Designing a minibinder against a DUF4783 domain-containing protein

The target, from Bacteroidales: MYNFLKITCLLLPLLVCGRLSAQSQNPERLDVFTPISKYIVSGDAECLSAWFDENLDLSVIAQEGNASRNQAKRIIKAFFSSYTPRDFTITHTAEKANMKYALGNLSAGGENFTVTIFITTKGDGYKIQQFKIEKM

The starting binder, 69 residues long: DEEDERRQDYLEVVKEFLEYLREKRRNNGGSPSGSRILADAKKQMIRIAPRVLGKDDSEFRKKLERLLD

Co-folded model of the target and the binder:
């Protein structure tokens, strides 16, 4: 009793506290686009790919198809190497309990792109099901 | 049930997305690029539906195609 109760009281709140850094936002991670936007603008394909599902619909400059998370990571990393991100701004979202959609404007390598991100609940979290980068 | 909620959520997200694109196209004077973007978005929403819903459902796909018209 004491050990499992102590673990529950200490470890669970600490893990939840690490996640409760969300301000006035719901704990179902409605603010998933904040970390994703950070990884896009910093060109961090590794951290961004952690949000990808095992397989996703990937489109980068009209090159589209099903990709594994690792394939998508490599493609996105090559894109960030060719087009260094400078700014990324979410322009529109549509959010429901089980899925979220976002449009954003990406400035990278002196060019402008529209980014489409489609996310669904999967298990206890959110996973990207579609990631699209297309020239404006 | 959970599958029905996901289907309903998908229809609502798609409707919001398309309404946004239609409004954007209308505000831009109905430009040819806006028409292309809208058509591509409709095709894309049909294509990713099985992935988002976790199942290939031809009846839902036909319903989705009808709503996107």
């Amino acid at each position: 009793m004491y050990n499992f109760l102590k673990i529950t009281c200490l470890l669970l709140p600490l893990l939840v506290c690490g996640r409760l850094s969300a301000q006035s936002q719901n704990p179902e991670r409605l603010d998933v686009f904040t970390p994703i936007s950070k990884y896009i603008v910093s060109g961090d394909a590794e951290c961004l790919s952690a949000w990808f599902d095992e397989n996703l619909d990937l489109s980068v400059i009209a090159q589209e198809g099903n990709a594994s998370r690792n394939q998508a990571k490599r493609i996105i990393k090559a894109f960030f190497s060719s087009y260094t991100p400078r700014d990324f701004t979410i322009t529109h979202t549509a959010e429901k309990a089980n899925m979220k959609y976002a449009l954003g404007n990406l400035s990278a390598g002196g060019e402008n792109f529209t980014v489409t991100i489609f996310i669904t609940t999967k298990g206890d979290g959110y996973k990207i099901q579609q990631f699209k980068i297309e020239k404006m | 049930d959970e599958e029905d909620e996901r289907r309903q959520d998908y229809l609502e997200v798609v409707k919001e997305f398309l309404e946004y694109l239609r409004e954007k196209r209308r505000n831009n004077g109905g430009s040819p690029s806006g028409s292309r973007i809208l058509a591509d978005a409709k095709k894309q929403m049909i294509r990713i539906a099985p992935r988002v819903l976790g199942k290939d459902d031809s009846e839902f796909r036909k319903k989705l195609e009808r709503l996107l018209d």

The site lies mostly on the target's strands. Binder helix 1 covers H92, K96, M99, Y101 and L103, helix 2 reaches D57, E64, Q130 and K132, and both touch F118. Throughout, residues numbered up to 52 are the binder's, and higher numbers are the target's. All structures and effects on binding are computed, not measured, and may be mistaken. Each candidate is built on and compared with the current lead, initially the starting binder.

1. V13->F enlarges a helix 1 valine that rests on the target's K96, M99 and Y101. The candidate ranks lower and is set aside. The ring additionally reaches A94, E95 and F118, but binder R6 and D9 lose hold of N98. The extra bulk may shift the helix, so a wider footprint need not be a better fit.

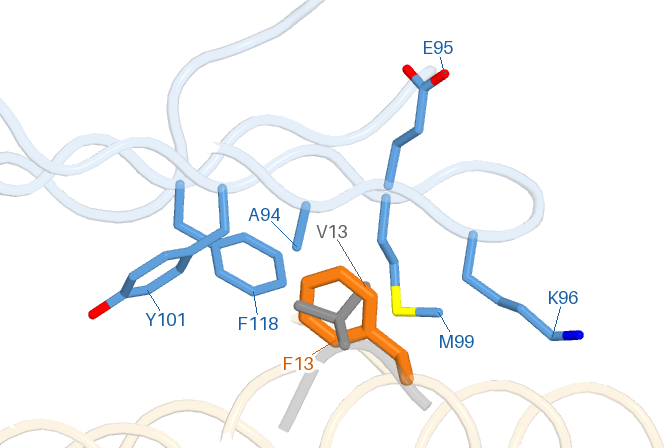
V13->F near M99, Y101 and F118, with the old side chain gray, the new one orange and target residues blue. These views use one predicted model apiece and draw its polar contacts as dashes; the discussion ignores those that don't recur across predictions.

2. V13->I/Q44->A changes the same valine and a helix 2 glutamine that hydrogen-bonds to Q130 and lies against K132. Predicted affinity increases, and this becomes the current lead. I13 adds E95 to the valine's contacts, while A44 only grazes the target. Binder I37 now meets E134, and the backbone of D40 bonds to K132. A smaller residue 44 may let helix 2 settle closer, though either replacement could be responsible. The N98 contacts vanish here too, so their loss alone hardly explains candidate 1.

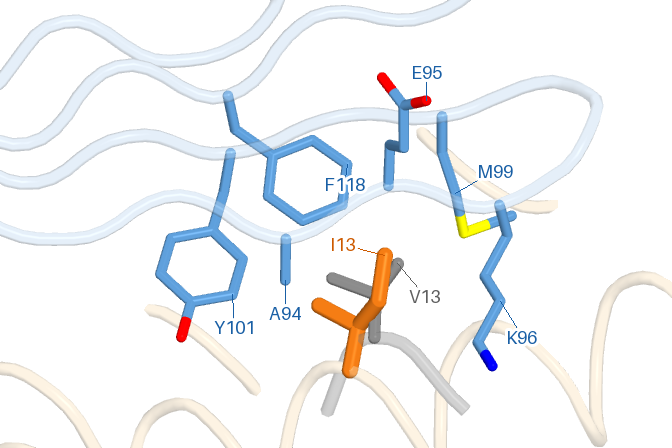
V13->I beside the target's E95, K96, M99 and Y101.

3. E16->F/I48->V replaces a helix 1 glutamate lying against H92 and a helix 2 isoleucine touching D57, F118 and Q130. The candidate ranks far lower and is dropped. The model finds no reliable placement for it, leaving no contacts to interpret. A crowded ring at 16 or a gap at 48 could be the cause.

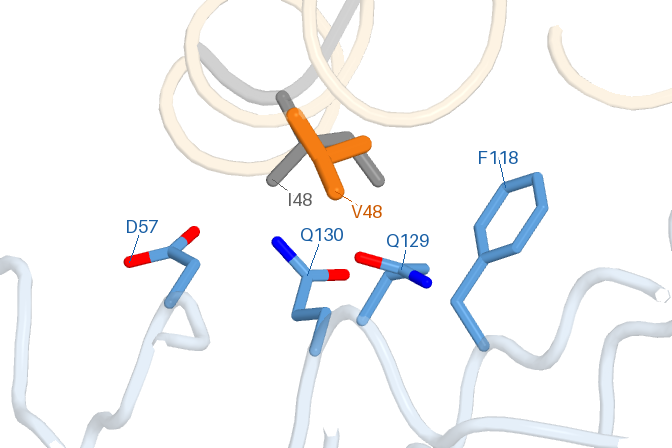
I48->V with the target's D57, F118, Q129 and Q130.

4. D9->T/Y20->W alters two helix 1 residues: D9 touches K96 and M99, and Y20 hydrogen-bonds to T91 while resting on H92 and L103. Predicted affinity decreases sharply, so the lead stands. T9 keeps the same partners. W20 bonds to H92 but leaves T91, and binder I37 loses E134. The larger ring is a plausible culprit, although it is not tested alone.

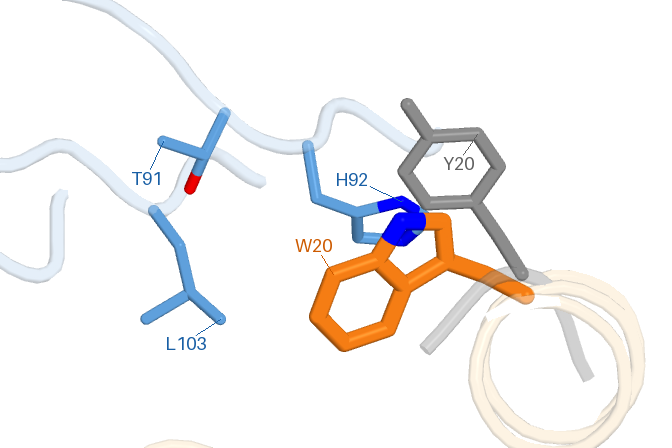
Y20->W near T91, H92 and L103, with the old binder laid onto the new pose.

5. E16->T shortens the glutamate that lies against H92 and removes its charge. Predicted affinity is about the same, and the lead is kept. T16 scarcely reaches H92, the backbone of binder A44 gains a bond to Q130, and I37 leaves E134. The glutamate's contact appears to contribute little.

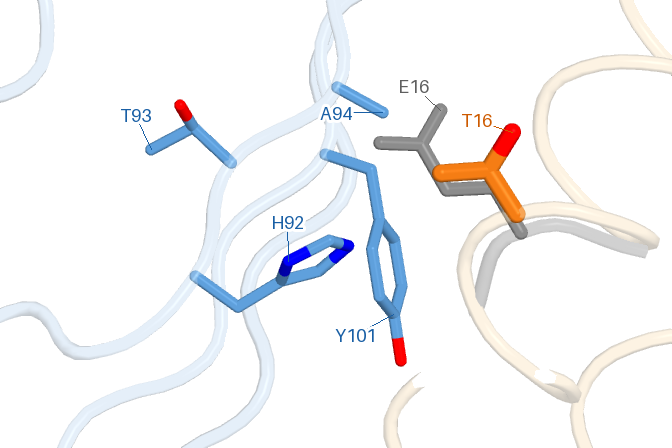
E16->T beside the target's H92, A94 and Y101.

6. R36->E/M45->K changes two charges on helix 2, where R36 bonds to the backbone of K135 and M45 brushes F118 and Q130. The candidate is predicted to bind much worse and is discarded. Its position on the target is uncertain. Glutamate cannot donate the arginine's hydrogen bond, and lysine may be costly to bury near F118, but the two effects cannot be separated.

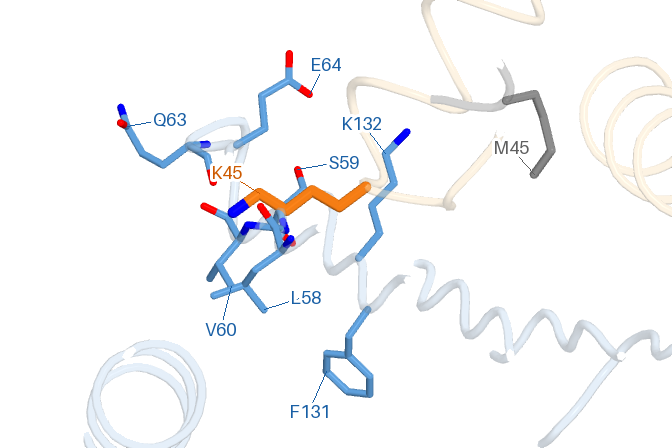
M45->K near V60, E64, F131 and K132, with the variant laid onto the earlier design's pose.

7. R47->E/R51->Q replaces two helix 2 arginines. R47 forms salt bridges with D57 and E64; R51 bonds to N66 and the N55 backbone and touches L56 and Q129. This pair ranks far lower and is not kept. Q51 still bonds to N55 and also to Q129, but E47 puts a negative charge beside D57, and binder I48 loses F118. Turning attraction into repulsion probably accounts for much of the drop.

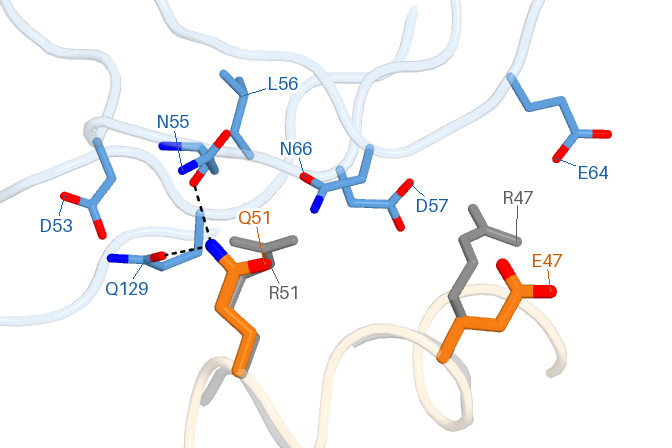
R47->E/R51->Q among the target's N55, D57, E64, N66 and Q129.

8. E16->R/R47->Y changes the glutamate against H92 and the arginine paired with D57 and E64. Again predicted affinity decreases greatly, and the lead stays. No dependable pose emerges. Tyrosine cannot make salt bridges, a likely cost, though this candidate alone cannot clear R16.

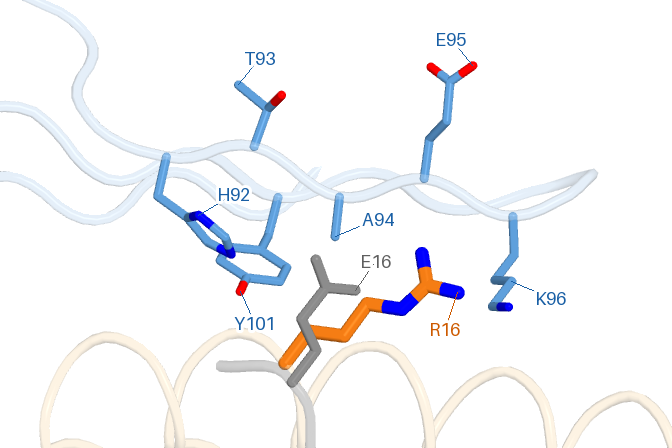
E16->R near H92, E95 and K96, with the variant laid onto the earlier design's pose.

9. R47->N puts a short, neutral side chain in place of the arginine that bridges D57 and E64. The candidate is predicted to bind worse and is left behind. N47 makes no lasting contact, and binder D9, E12 and I37 also lose some packing. This single replacement isolates position 47, suggesting that the acidic patch needs a long, positive partner.

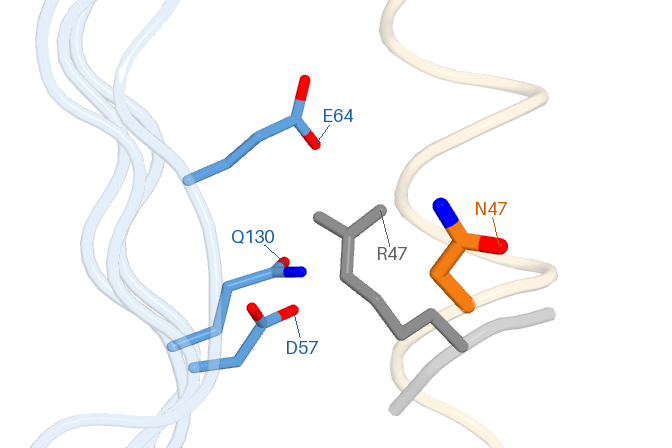
R47->N with the target's D57, E64 and Q130.

10. E12->I/E16->G removes two helix 1 glutamates, one salt-bridged to K96 and the other against H92. It ranks lower, leaving the lead in place. Both new residues hardly touch their partners, and binder I48 loses F118. Since threonine is tolerated at 16, the likelier costs are the lost K96 salt bridge and glycine's tendency to loosen a helix.

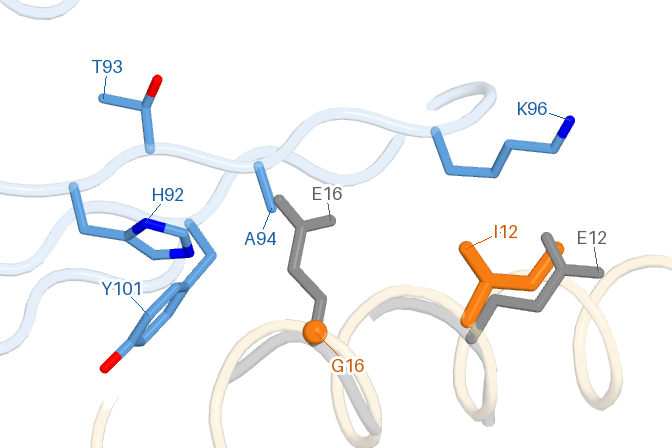
E12->I/E16->G beside the target's H92, A94 and K96.

11. S33->A/D40->S acts on helix 2. S33 touches M136, and D40 bonds through its backbone to K132 while sitting near the like-charged E134. The candidate is predicted to bind better and becomes the current lead. A33 still touches M136, whereas S40 keeps the backbone bond and adds hydrogen bonds to K132 and E134. Trading repulsion for hydrogen bonding is the natural explanation, although alanine's preference for helices may also help.

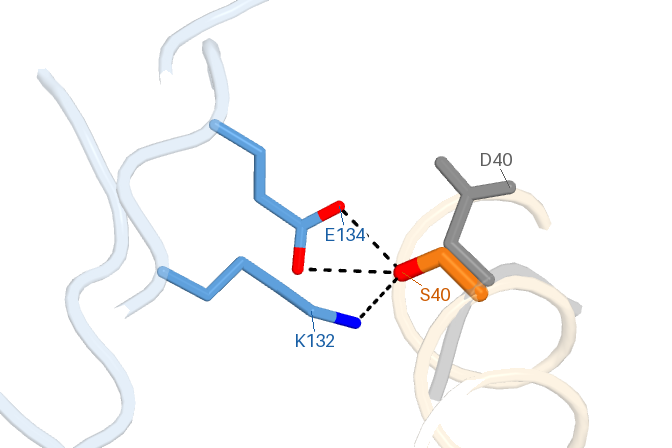
D40->S with the target's K132 and E134.

12. Y10->L/R51->L replaces a helix 1 tyrosine resting on M99 and F118, and the arginine bonded to N55 and N66. The ranking hardly moves, so the lead is retained. L10 touches only M99, and L51 merely skims D57 and Q129. The hydrogen bonds of R51 may be worth little, perhaps because water can satisfy the same groups.

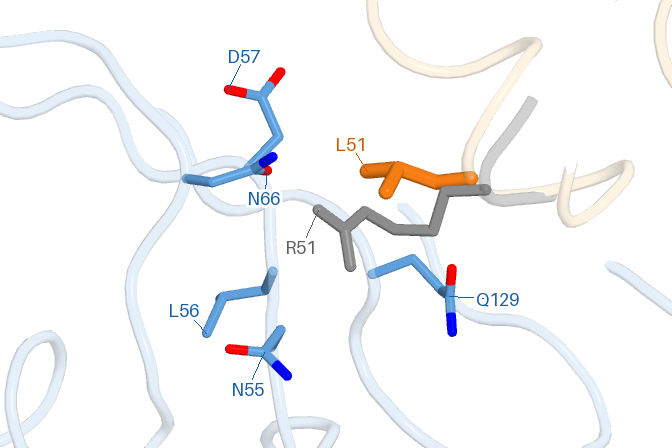
R51->L near the target's N55, D57, N66 and Q129.

13. I13->W/A33->K enlarges the isoleucine now nestled among A94, E95, M99, K100, Y101 and F118, and the alanine against M136. Predicted affinity decreases steeply, and neither is carried forward. K33 keeps M136, but W13 retains only Y101 and F118. Together with candidate 1, this suggests that aromatic rings fit poorly at 13, though the lysine may share the blame.

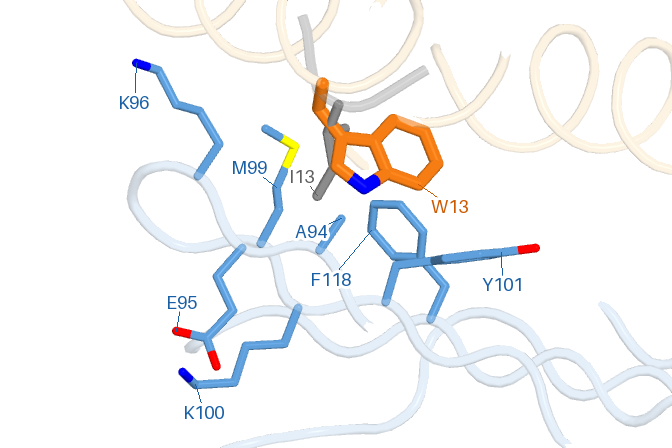
I13->W among the target's A94, M99, Y101 and F118.

14. E16->R/A33->I changes the glutamate, now hydrogen-bonded to H92, and the alanine touching M136. The candidate ranks level with the lead, which stays. R16 bonds to the backbone of E95, and I33 keeps M136. Both positions seem permissive, which points to R47->Y as the likelier problem in candidate 8.

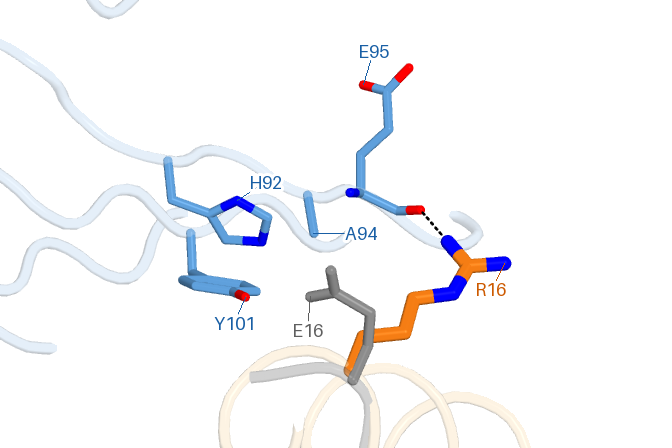
E16->R beside the target's H92, A94, E95 and Y101.

15. D9->N/R51->L neutralizes the aspartate against K96 and M99 and again removes the arginine bonded to N55 and N66. It is predicted to bind about as well as the lead and is not adopted. N9 touches K96 and A97, while L51 makes only glancing contact. Neither charge looks essential, which supports position 47 as the main cost in candidate 7.

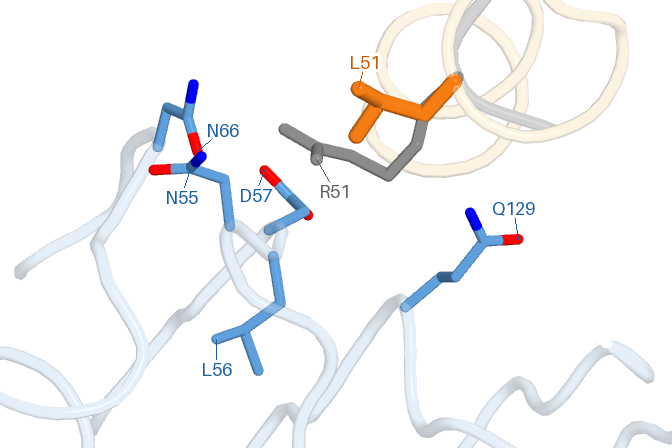
R51->L with the target's N55, L56, D57 and Q129.

16. I13->L/A33->V makes aliphatic replacements at the isoleucine among M99, Y101 and F118 and the alanine against M136. Predicted affinity is essentially unchanged, as is the lead. L13 covers nearly the same surface, with K96 in place of K100, and V33 keeps M136. Position 13 apparently accepts a medium aliphatic side chain of either shape.

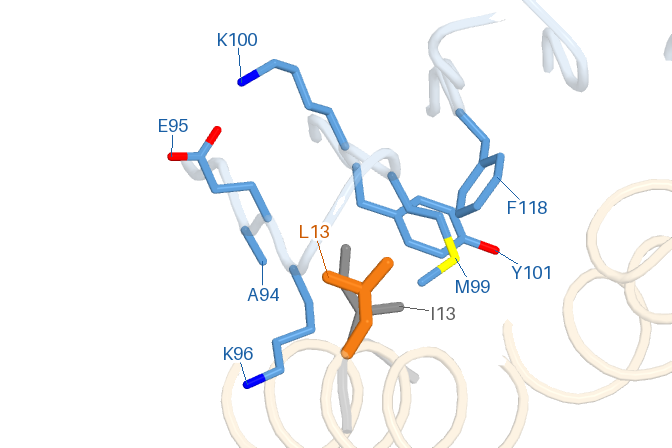
I13->L among the target's K96, M99, Y101 and F118.

17. F17->Y adds a hydroxyl to a helix 1 ring lying on Y101, L103 and T116. The candidate ranks higher and takes over as the current lead. Y17 has the same partners and no new hydrogen bond, with only small rearrangements elsewhere. The contacts do not explain the gain.

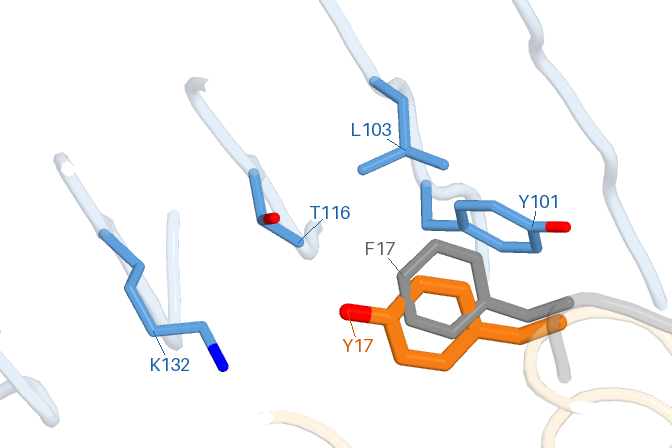
F17->Y with the target's Y101, L103, T116 and K132.

18. Y10->F removes the hydroxyl from the tyrosine that, in this lead, touches M99. Predicted affinity decreases, so tyrosine stays. F10 adds F118, while binder I13 loses it and E16 loses its bond to H92. Helix 1 may sit differently, but the cause is unclear. Leucine also lacks a hydroxyl and is tolerated in candidate 12.

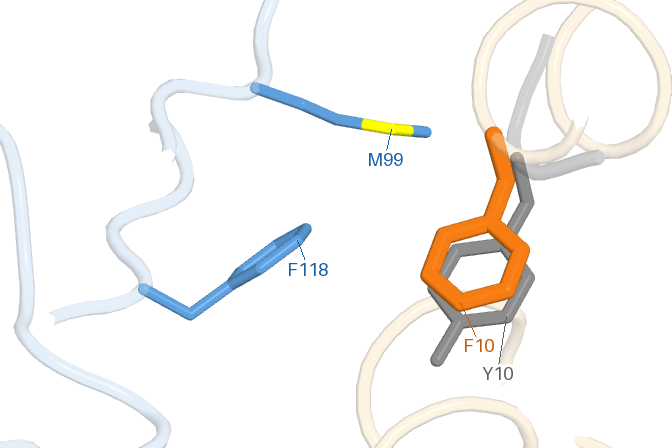
Y10->F beside the target's M99 and F118.

19. Y17->T/M45->F shrinks the tyrosine on Y101, L103 and T116 and puts a ring in place of the methionine touching F118. The candidate is predicted to bind better, and both replacements are kept. T17 hydrogen-bonds to H92 and touches Y101, while F45 lies against Y101 and F118. The smaller residue on helix 1 may make room for the ring from helix 2, so the gain can be credited only to the pair.

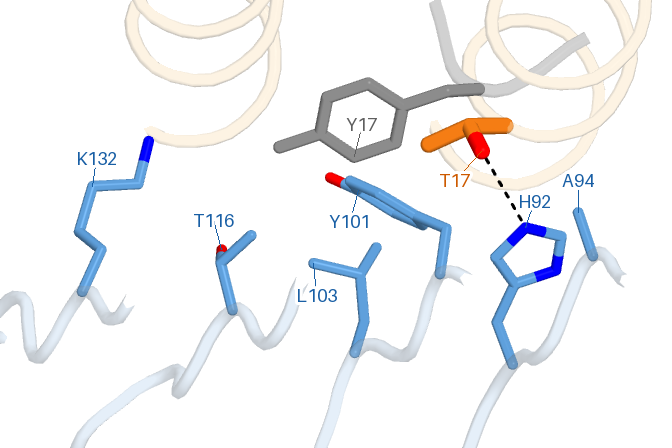
Y17->T near the target's H92, Y101, L103 and T116.

Candidate 19 is the best design overall. It ranks far higher than the starting binder, and its interface is predicted with confidence. Its net changes are V13->I/F17->T/S33->A/D40->S/Q44->A/M45->F.

The final binder: DEEDERRQDYLEIVKETLEYLREKRRNNGGSPAGSRILASAKKAFIRIAPRVLGKDDSEFRKKLERLLD

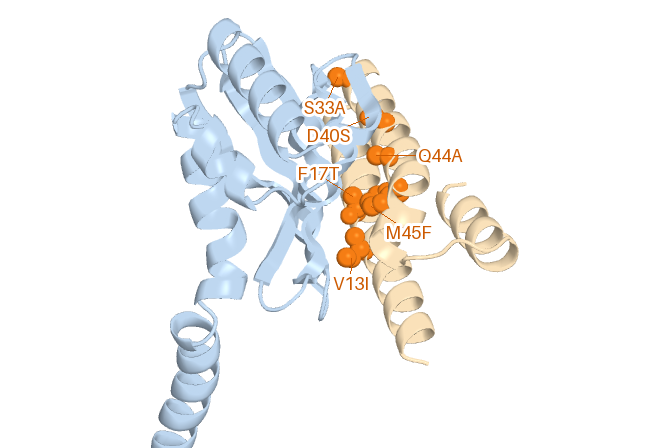
The final complex, with the target pale blue, the binder pale orange and side chains that differ from the start as orange spheres.

The predictions favor a binder that covers the target's M99, Y101 and F118 with well-fitted hydrophobic side chains. That means isoleucine or leucine at binder position 13, and phenylalanine at 45 paired with threonine at 17, which bonds to H92. Y10, I48 and V52 complete this core, and Y20 extends it to T91 and L103, although only Y10 among these is varied alone.

Around the core, the predictions favor complementary charge. The clearest case is R47 facing the target's D57 and E64, with weaker evidence for E12 facing K96. Small, neutral residues suit the surface near Q130, K132 and E134, as with serine at 40 and alanine at 44. Positions 9, 16, 33 and 51 each tolerate some replacements.

The things to avoid, by these predictions, are an aromatic ring at 13, phenylalanine at 10, loss of the positive charge at 47, and an acidic residue beside D57 or E134. Glycine or phenylalanine at 16, tryptophan at 20, lysine at 33 or 45, glutamate at 36 and valine at 48 also deserve caution, though each appears only alongside another replacement.